Edits to an antibody Fv against a DNA polymerase I exonuclease domain

The target was the 5'-3' exonuclease domain of DNA polymerase I from Treponema pallidum.

Target sequence: VMPTQLLDLFSLMGDSSDNVPGVRGIGPKTAAHLLHCFGTLDGIYRHTYSLKEALRTKIVCGKKDAFFSRSLIELRDDVPCVFSLEDS

Starting Fv, numbered sequentially along each chain: VH: QVQLQQWGAGLLKPSETLSLTCAVYGGSFSDHIWSWIRQPPGKGLEWIGEIDDSGSTYYNPSLKSRVTMSVDTSKNQFSLKVSSVTAADTAVYFCARQDIFEPPRPVWGKGTTVTVSS VL: QSVLTQPPSASGTPGQRVSISCSGSSSIIGSHAVWWYQQLPGTAPKLLIFDSEPDPSGVPDRFSGSKSGTSASLAISGLRSEDEADYYCAAWDSSSYEWVFGTGTKVTVL

Here is the predicted structure of the unmutated complex.
């Protein structure tokens, strides 16, 4: 996952330490894979019908949670963010 | 019921720029993905690219250097340009809405025949 | 560019079952849902199948899709003369960020 994708990564996988819900059933490996395939959260949600059924169901059902999570992380951009799966 | 109407020049000389426009009627332009697909005579379908209402694009890598797509949201239109055309660009060109709602209901235009003379 | 390979033709008599294969790589068929389009002569393509499931919006039940590994298949059971058309598979290719159409199969009803 590229560093510029960190916002979208946590929007999918969540961050329980910062109360970011993410998408139910989407963990770090799956979230990183989706961003590899489509580039951005917006890219993922514009191509949901390219996903296999099981993953597509989780992604479609979690759309509100994903964009809500991204808005939460964006609101916190005014404070230091030291957590990243890919930036350790 | 969403309908797509497409137009543009049908006869071009080599090295000219192909320019086609597709207008969307009877539905929302926002929150959909708009595509161009072409079909040379007697051959299969080739995806050219797609664009959303913000102007963000994905292009067929083999065509990317010659292709530009754009949107005009005030007119509910999207457009295709292909520069430096050759006879290999002769095809029927379709515009389409890629449906992102369940169940998917993609909508296709009727096609525009473009011929590049030799 | 990635390729989804289909047989160029398939044929059957009315009432028979015809199957059309679609073969690709793991970055296409192995990773992504497969769409199937029907194109009647002189018309734009029409979606029949997405992700191996029939579209409930009026596609006859005799059209079905399946997928195994890096291969997908469209089956037409109870073949009718109106099924004579070109058929294309399609899928997203995550290695190149593009939609790829199959090479196409002309179905002939004898």
């Amino acid at each position: 996952v590229m560093p510029t994708q960190l916002l979208d990564l946590f929007s999918l996988m969540g961050d329980s330490s910062d109360n970011v819900p993410g998408v139910r059933g989407i963990g770090p490996k799956t979230a990183a894979h989706l961003l590899h395939c489509f580039g951005t959260l917006d890219g993922i949600y514009r191509h949901t019908y390219s996903l296999k059924e099981a993953l597509r169901t989780k992604i479609v059902c979690g759309k509100k949670d994903a964009f809500f999570s991204r808005s939460l992380i964006e609101l916190r951009d005014d404070v230091p963010c030291v957590f990243s799966l890919e930036d350790s | 019921q969403v309908q797509l109407q497409q137009w543009g020049a049908g006869l071009l000389k080599p090295s000219e720029t192909l320019s086609l426009t597709c207008a969307v009627y009877g539905g929302s332009f926002s929150d959909h993905i708009w595509s161009w697909i072409r079909q040379p005579p007697g051959k299969g379908l080739e995806w050219i690219g797609e664009i959303d209402d913000s102007g963000s694009t994905y292009y067929n890598p083999s065509l990317k250097s010659r292709v530009t797509m754009s949107v005009d949201t005030s007119k509910n239109q999207f457009s295709l340009k292909v520069s430096s055309v050759t006879a290999a660009d002769t095809a029927v060109y379709f515009c389409a809405r890629q449906d992102i709602f369940e169940p998917p209901r993609p909508v296709w235009g009727k096609g525009t025949t473009v011929t590049v003379s030799s | 560019q990635s390729v989804l390979t289909q047989p160029p033709s398939a044929s059957g008599t009315p009432g028979q079952r015809v199957s059309i294969s679609c073969s690709g790589s793991s970055s296409i068929i192995g990773s992504h849902a497969v769409w199937w389009y029907q194109q009647l002569p002189g018309t734009a393509p029409k979606l029949l199948i997405f992700d191996s499931e029939p579209d409930p919006s009026g596609v006859p039940d005799r059209f079905s899709g399946s997928k195994s590994g890096t291969s997908a298949s469209l089956a037409i059971s109870g073949l009718r003369s109106e099924d004579e058309a070109d058929y294309y598979c399609a899928a997203w290719d995550s290695s190149s960020y593009e939609w790829v159409f199959g090479t196409g199969t002309k179905v002939t009803v004898l």

All structures and binding outcomes described here were computed by a model, and none was measured.

Round 1. With heavy E50Y and light W92V/Y97F, the design came out behind the starting baseline in the prediction. The edits removed a negative charge from CDR-H2, and a large ring and a hydroxyl from CDR-L3. Neither design could be placed reliably on the target, so contacts could not explain the loss, and the edits were dropped.

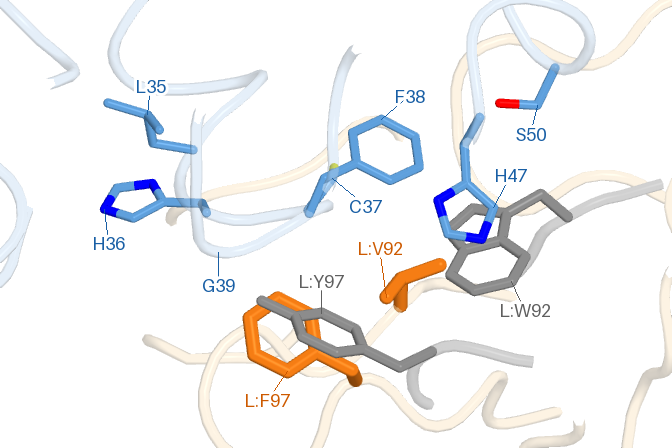
Light W92V/Y97F near target C37, F38, H47 and S50, with old side chains in gray, new ones in orange and target residues in blue. The close-ups each come from a single predicted structure, whose polar contacts are dashed; only those that persist from model to model count as bonds in the text.

Round 2. Heavy Y58N and light A33M/D51Y left predicted affinity about the same. A CDR-H2 ring became a small amide, while CDR-L1 and CDR-L2 gained bulkier, less polar side chains. The binding mode remained uncertain, and the starting design stayed the baseline.

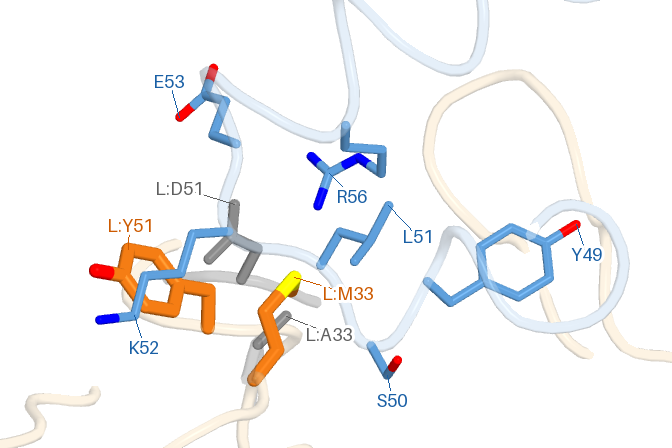
Light A33M/D51Y beside target Y49, S50, E53 and R56.

Round 3. Light D51G/W99T gave a poorer predicted binder and was discarded. Both edits shrank their residues, taking an acid from CDR-L2 and an indole from CDR-L3. With no dependable complex to inspect, the loss could not be traced to either.

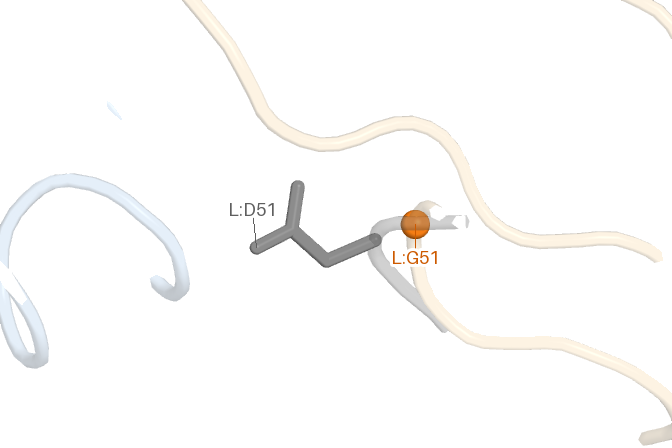
Light D51G, with the old binder laid onto the new pose and no target residue near enough to draw.

Round 4. The modelled interaction got weaker with heavy D52Y/Y58S. In CDR-H2, an aromatic ring replaced an acid and another ring gave way to serine. Again there were no trustworthy contacts to compare, and the baseline was unchanged.

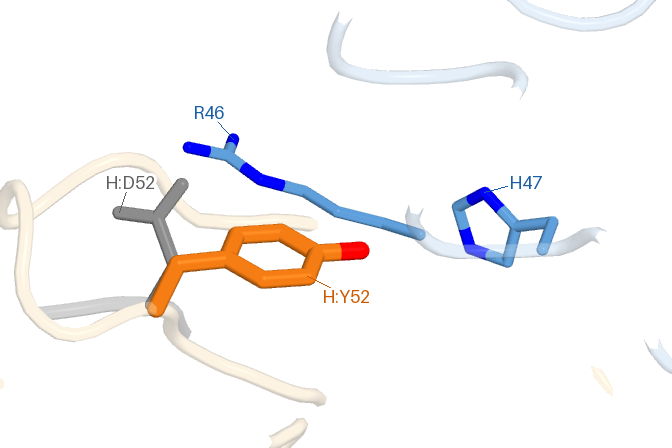
Heavy D52Y with target R46 and H47.

Round 5. Heavy Q98Y/I100P came out slightly ahead in the prediction and became the baseline. The Fv now had a defined position on the target. In CDR-H3, heavy Y98 rested against target Y49, while heavy P100 lay against target R46 and hydrogen-bonded through its backbone to target T48. Proline may have restricted the loop to a suitable shape, and tyrosine may have offered a better surface for the target's ring, but the two effects were not separated.

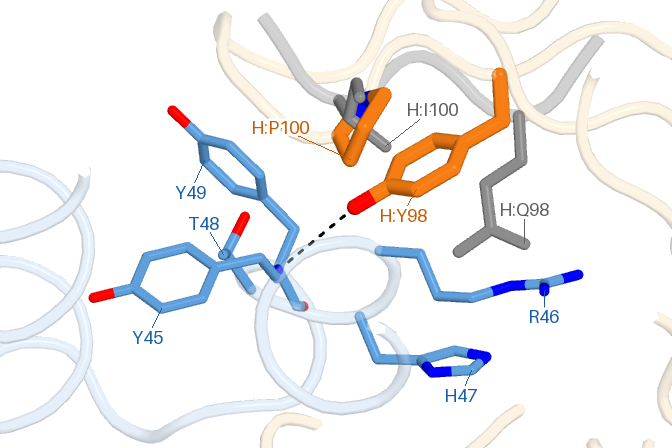
Heavy Q98Y/I100P among target R46, T48 and Y49.

Round 6. Predicted affinity decreased with heavy P100I and light S31R/H32G, which were not kept. In the baseline, heavy P100 met target R46 and T48, light H32 touched target S50, and light S31 grazed target H33 and K52. The variant had no reliable placement. Removing a proline and adding a glycine could have loosened both CDR-H3 and CDR-L1.

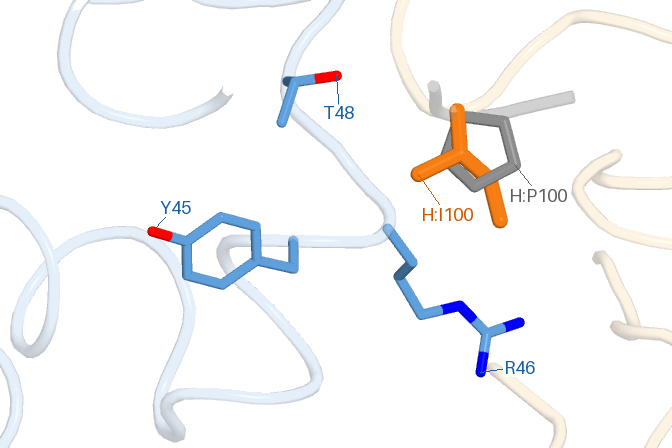
Heavy P100I next to target Y45, R46 and T48.

Round 7. Heavy D52W and light Y97I made the Fv less likely to bind, by the model, and the baseline stood. Heavy D52 had formed a salt bridge with target R46. Light Y97 had lain across target C37, F38 and G39 and hydrogen-bonded to the backbone of target H36. Tryptophan lacks the charge and isoleucine the ring and hydroxyl, so either edit might explain why the pose became uncertain.

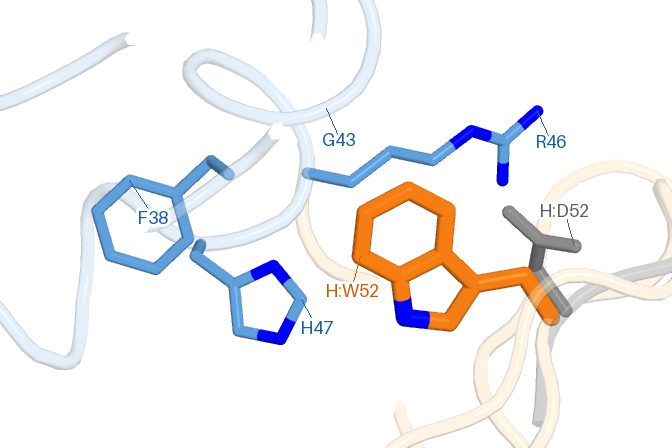
Heavy D52W near target F38, R46 and H47, with the old binder superimposed on the new pose.

Round 8. The variant with heavy I33Q/F101E and light Y97H fell behind in the prediction and was set aside. Heavy I33 in CDR-H1 had contacted target R46, heavy F101 had leaned on target Y45 and K63, and light Y97 had covered the patch around target F38. No well-defined complex remained. All three replacements were more polar, suggesting that nonpolar contact mattered, even beside arginine and lysine, whose charges sit on long hydrocarbon stems.

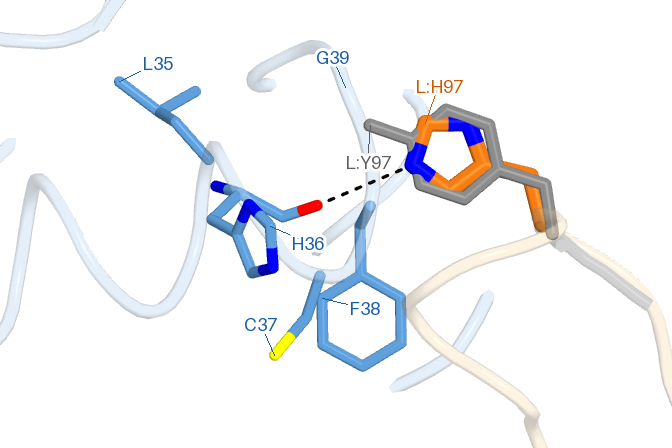
Light Y97H alongside target H36, C37, F38 and G39.

Round 9. Heavy D52Q/S56W/P104G weakened the modelled interaction and was dropped. Heavy D52 and S56 had held target R46 by a salt bridge and a backbone hydrogen bond, and heavy P104 had sat against target Y49. The model could no longer settle on a binding mode. Lost charge, crowding near the arginine and a more flexible CDR-H3 were all plausible causes.

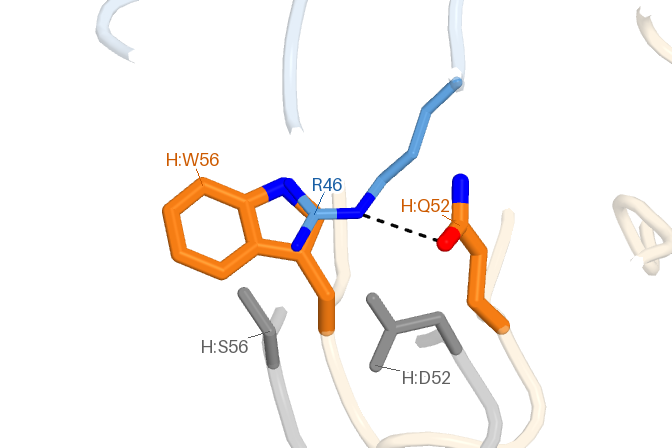
Heavy D52Q/S56W around target R46.

Round 10. Heavy Y98H and light Y97K came out roughly level with the baseline in the prediction and were not adopted. The tyrosines had contacted target Y49 and the stretch from target H36 to G39, respectively. The variant's placement was uncertain, and the contacts did not explain why this cost so little.

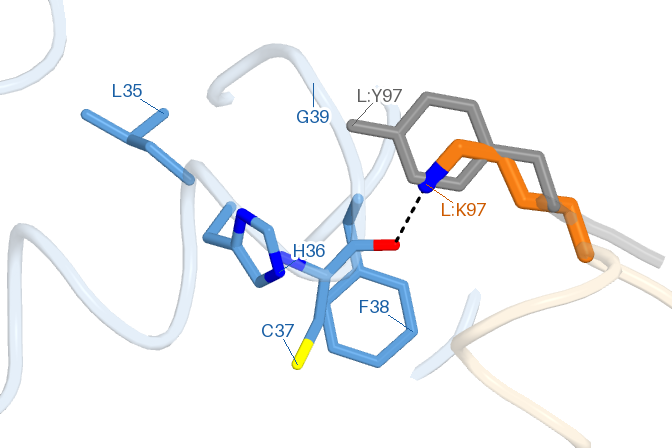
Light Y97K beside target H36, C37, F38 and G39.

Round 11. Predicted affinity hardly moved with heavy Y98K and light H32V, so the baseline was retained. The old rings had touched target Y49 and S50, respectively, whereas the new residues had no contacts that could be trusted. As in round 10, the result suggested that the baseline's small advantage did not depend strictly on heavy Y98.

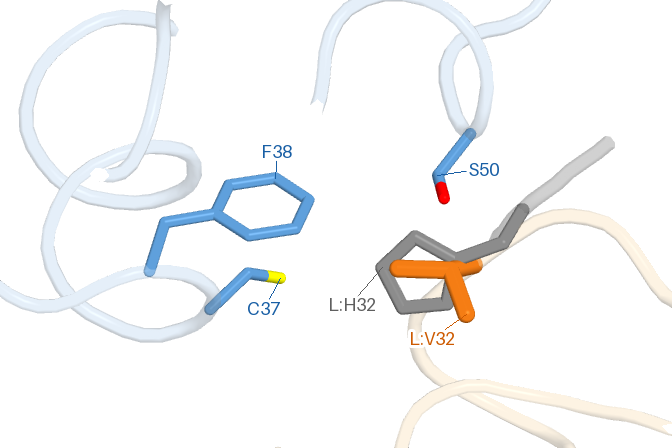
Light H32V near target C37, F38 and S50.

Round 12. Heavy F101L and light E53K/W99T produced a far better predicted binder, which became the baseline. In CDR-L2, light E53 had brushed target E53, a like charge, and the new lysine formed a salt bridge with it. Heavy L101 kept the contact with target K63 but not Y45. Light T99 gave up the tryptophan's contact with target H47 and only grazed target Y49. Heavy Y98 also gained a hydrogen bond to target Y49, as light W35 lost one to that residue's backbone. The charge reversal was the most evident chemical explanation, although it was not tested alone.

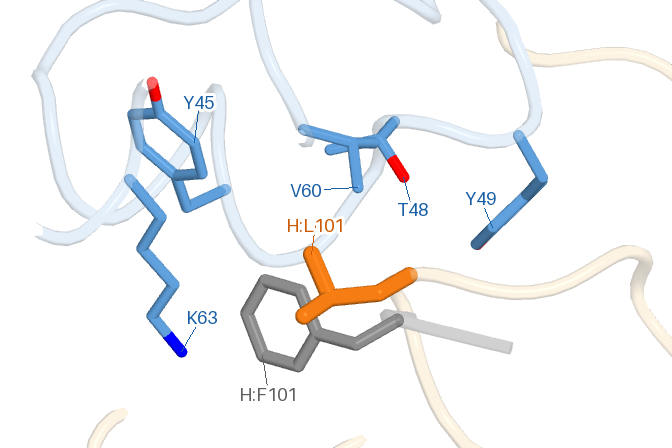
Heavy F101L with target Y45, V60 and K63.

Round 13. With light S31R/H32F, predicted affinity increased, and both edits entered the baseline. Light F32 met target C37, F38 and S50, as the histidine had, and its less polar ring may have suited this partly hydrophobic patch better. Light R31 made only glancing contacts, with target H33 and C37 in addition to K52, so its share was unclear. The gain came although light Y97 lost its hydrogen bond to the backbone of target H36.

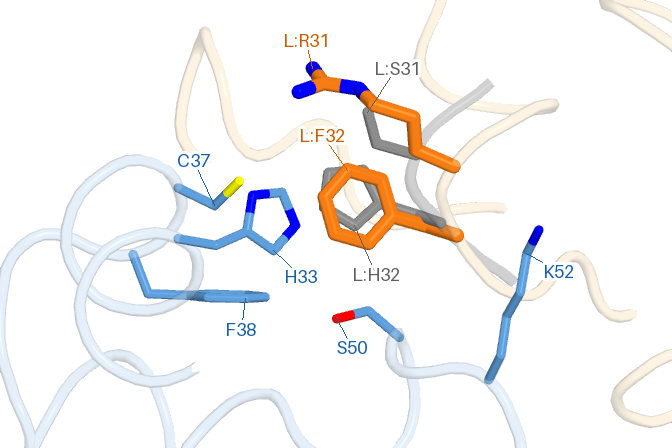
Light S31R/H32F among target H33, C37, F38, S50 and K52.

Round 14. Heavy I33E/E50W and light G30Q came out behind in the prediction and were discarded. Heavy E33 made a new salt bridge with target R46, but heavy W50 lost the glutamate's bridge to that arginine and its hydrogen bond to target H47. Heavy S56 lost its hydrogen bonds to target R46, and heavy D52 its packing there. Light Q30 preserved a backbone hydrogen bond to target K52. Disruption around the arginine probably outweighed the gains, which included bonds from light W92 and Y97 to the target backbone.

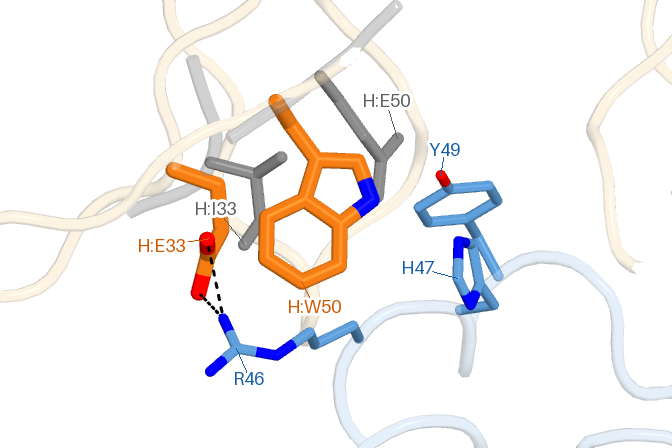
Heavy I33E/E50W next to target R46, H47 and Y49.

Round 15. The modelled interaction got far weaker with heavy P100I and light A33P, and the baseline held. Heavy I100 made the same contacts as the proline. Light P33 still touched target S50 but lost the alanine's main-chain hydrogen bond with it, plausibly because proline has no amide hydrogen to donate. The Fv shifted, bringing heavy D52 near the like charge of target D42 and breaking the bond from heavy Y98 to target Y49. The local changes pointed to light A33P, though heavy P100I had also accompanied the loss in round 6.

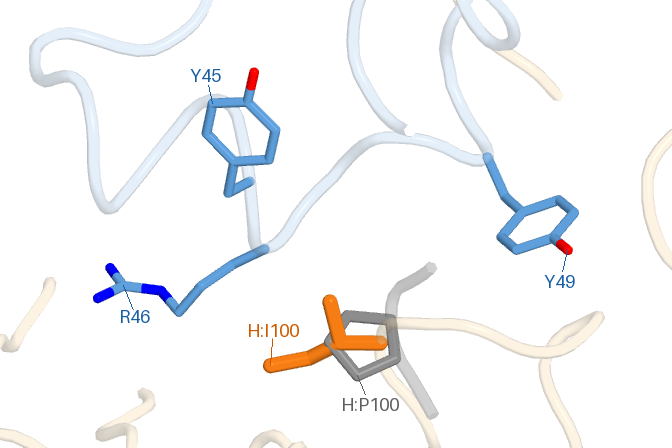
Heavy P100I beside target Y45, R46 and Y49.

Round 16. Heavy Y98W and light W92L left the Fv about as likely to bind, by the model, and were not carried forward. Heavy W98 lost the tyrosine's hold on target Y49 and found no steady partner, whereas light L92 kept target H47 and S50 and also reached F38. Elsewhere, CDR-H3 gained backbone hydrogen bonds to target Y49 and R56, while heavy E50 lost its bond to target H47 and heavy L101 left target K63. These gains and losses apparently cancelled.

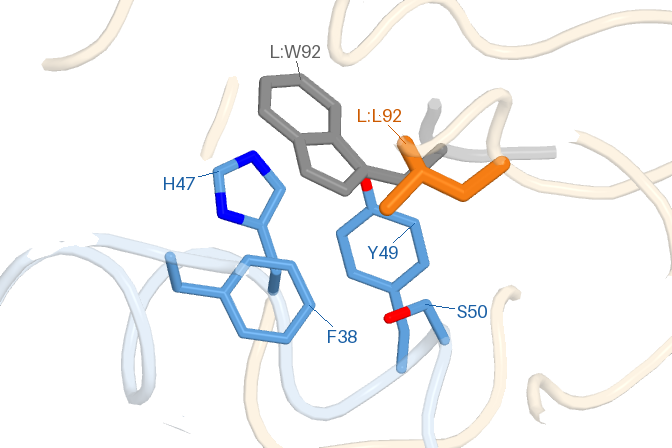
Light W92L with target F38, H47, Y49 and S50.

The best design was that of round 13, carrying heavy Q98Y/I100P/F101L and light S31R/H32F/E53K/W99T. It was a far better predicted binder than the start, with an interface modelled at moderate confidence.

Final Fv: VH: QVQLQQWGAGLLKPSETLSLTCAVYGGSFSDHIWSWIRQPPGKGLEWIGEIDDSGSTYYNPSLKSRVTMSVDTSKNQFSLKVSSVTAADTAVYFCARYDPLEPPRPVWGKGTTVTVSS VL: QSVLTQPPSASGTPGQRVSISCSGSSSIIGRFAVWWYQQLPGTAPKLLIFDSKPDPSGVPDRFSGSKSGTSASLAISGLRSEDEADYYCAAWDSSSYETVFGTGTKVTVL

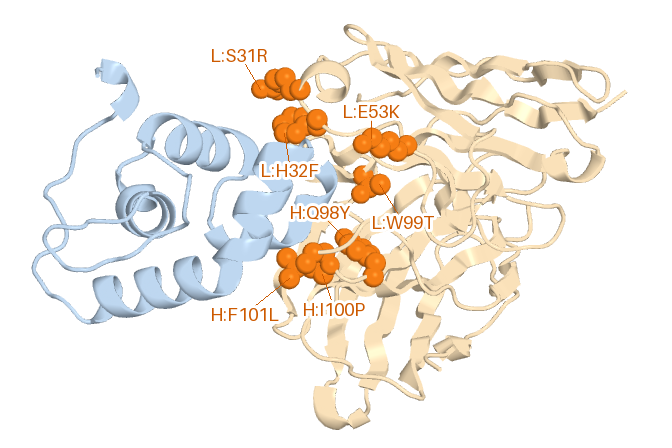
The whole final complex, with the target in pale blue, the binder in pale orange and side chains that differ from the start as orange spheres.

On the heavy chain, the predictions favored surrounding target R46 with acids at heavy 50 and 52, a small hydrogen-bonding residue at heavy 56, and packing from heavy I33, Y58 and P100. Target Y49 was met by rings from heavy Y98 and P104 and light W35 and F50, although variants with other residues at heavy 98 held level. Leucine at heavy 101 supplied nonpolar contact with target V60 and K63.

On the light chain, the favored design placed a positive charge at light 53 opposite target E53, and an acid at light 51 opposite target R56. It covered the patch around target C37, F38 and S50 with a nonpolar ring at light 32, supported by light W92 and Y97, and made backbone hydrogen bonds from light G30 and A33 to target K52 and S50. The predictions disfavored designs that traded the CDR-H2 acids for neutral or bulky residues, returned heavy 100 to isoleucine or put proline at light 33. Because every round combined edits, these preferences for individual positions remain inferences.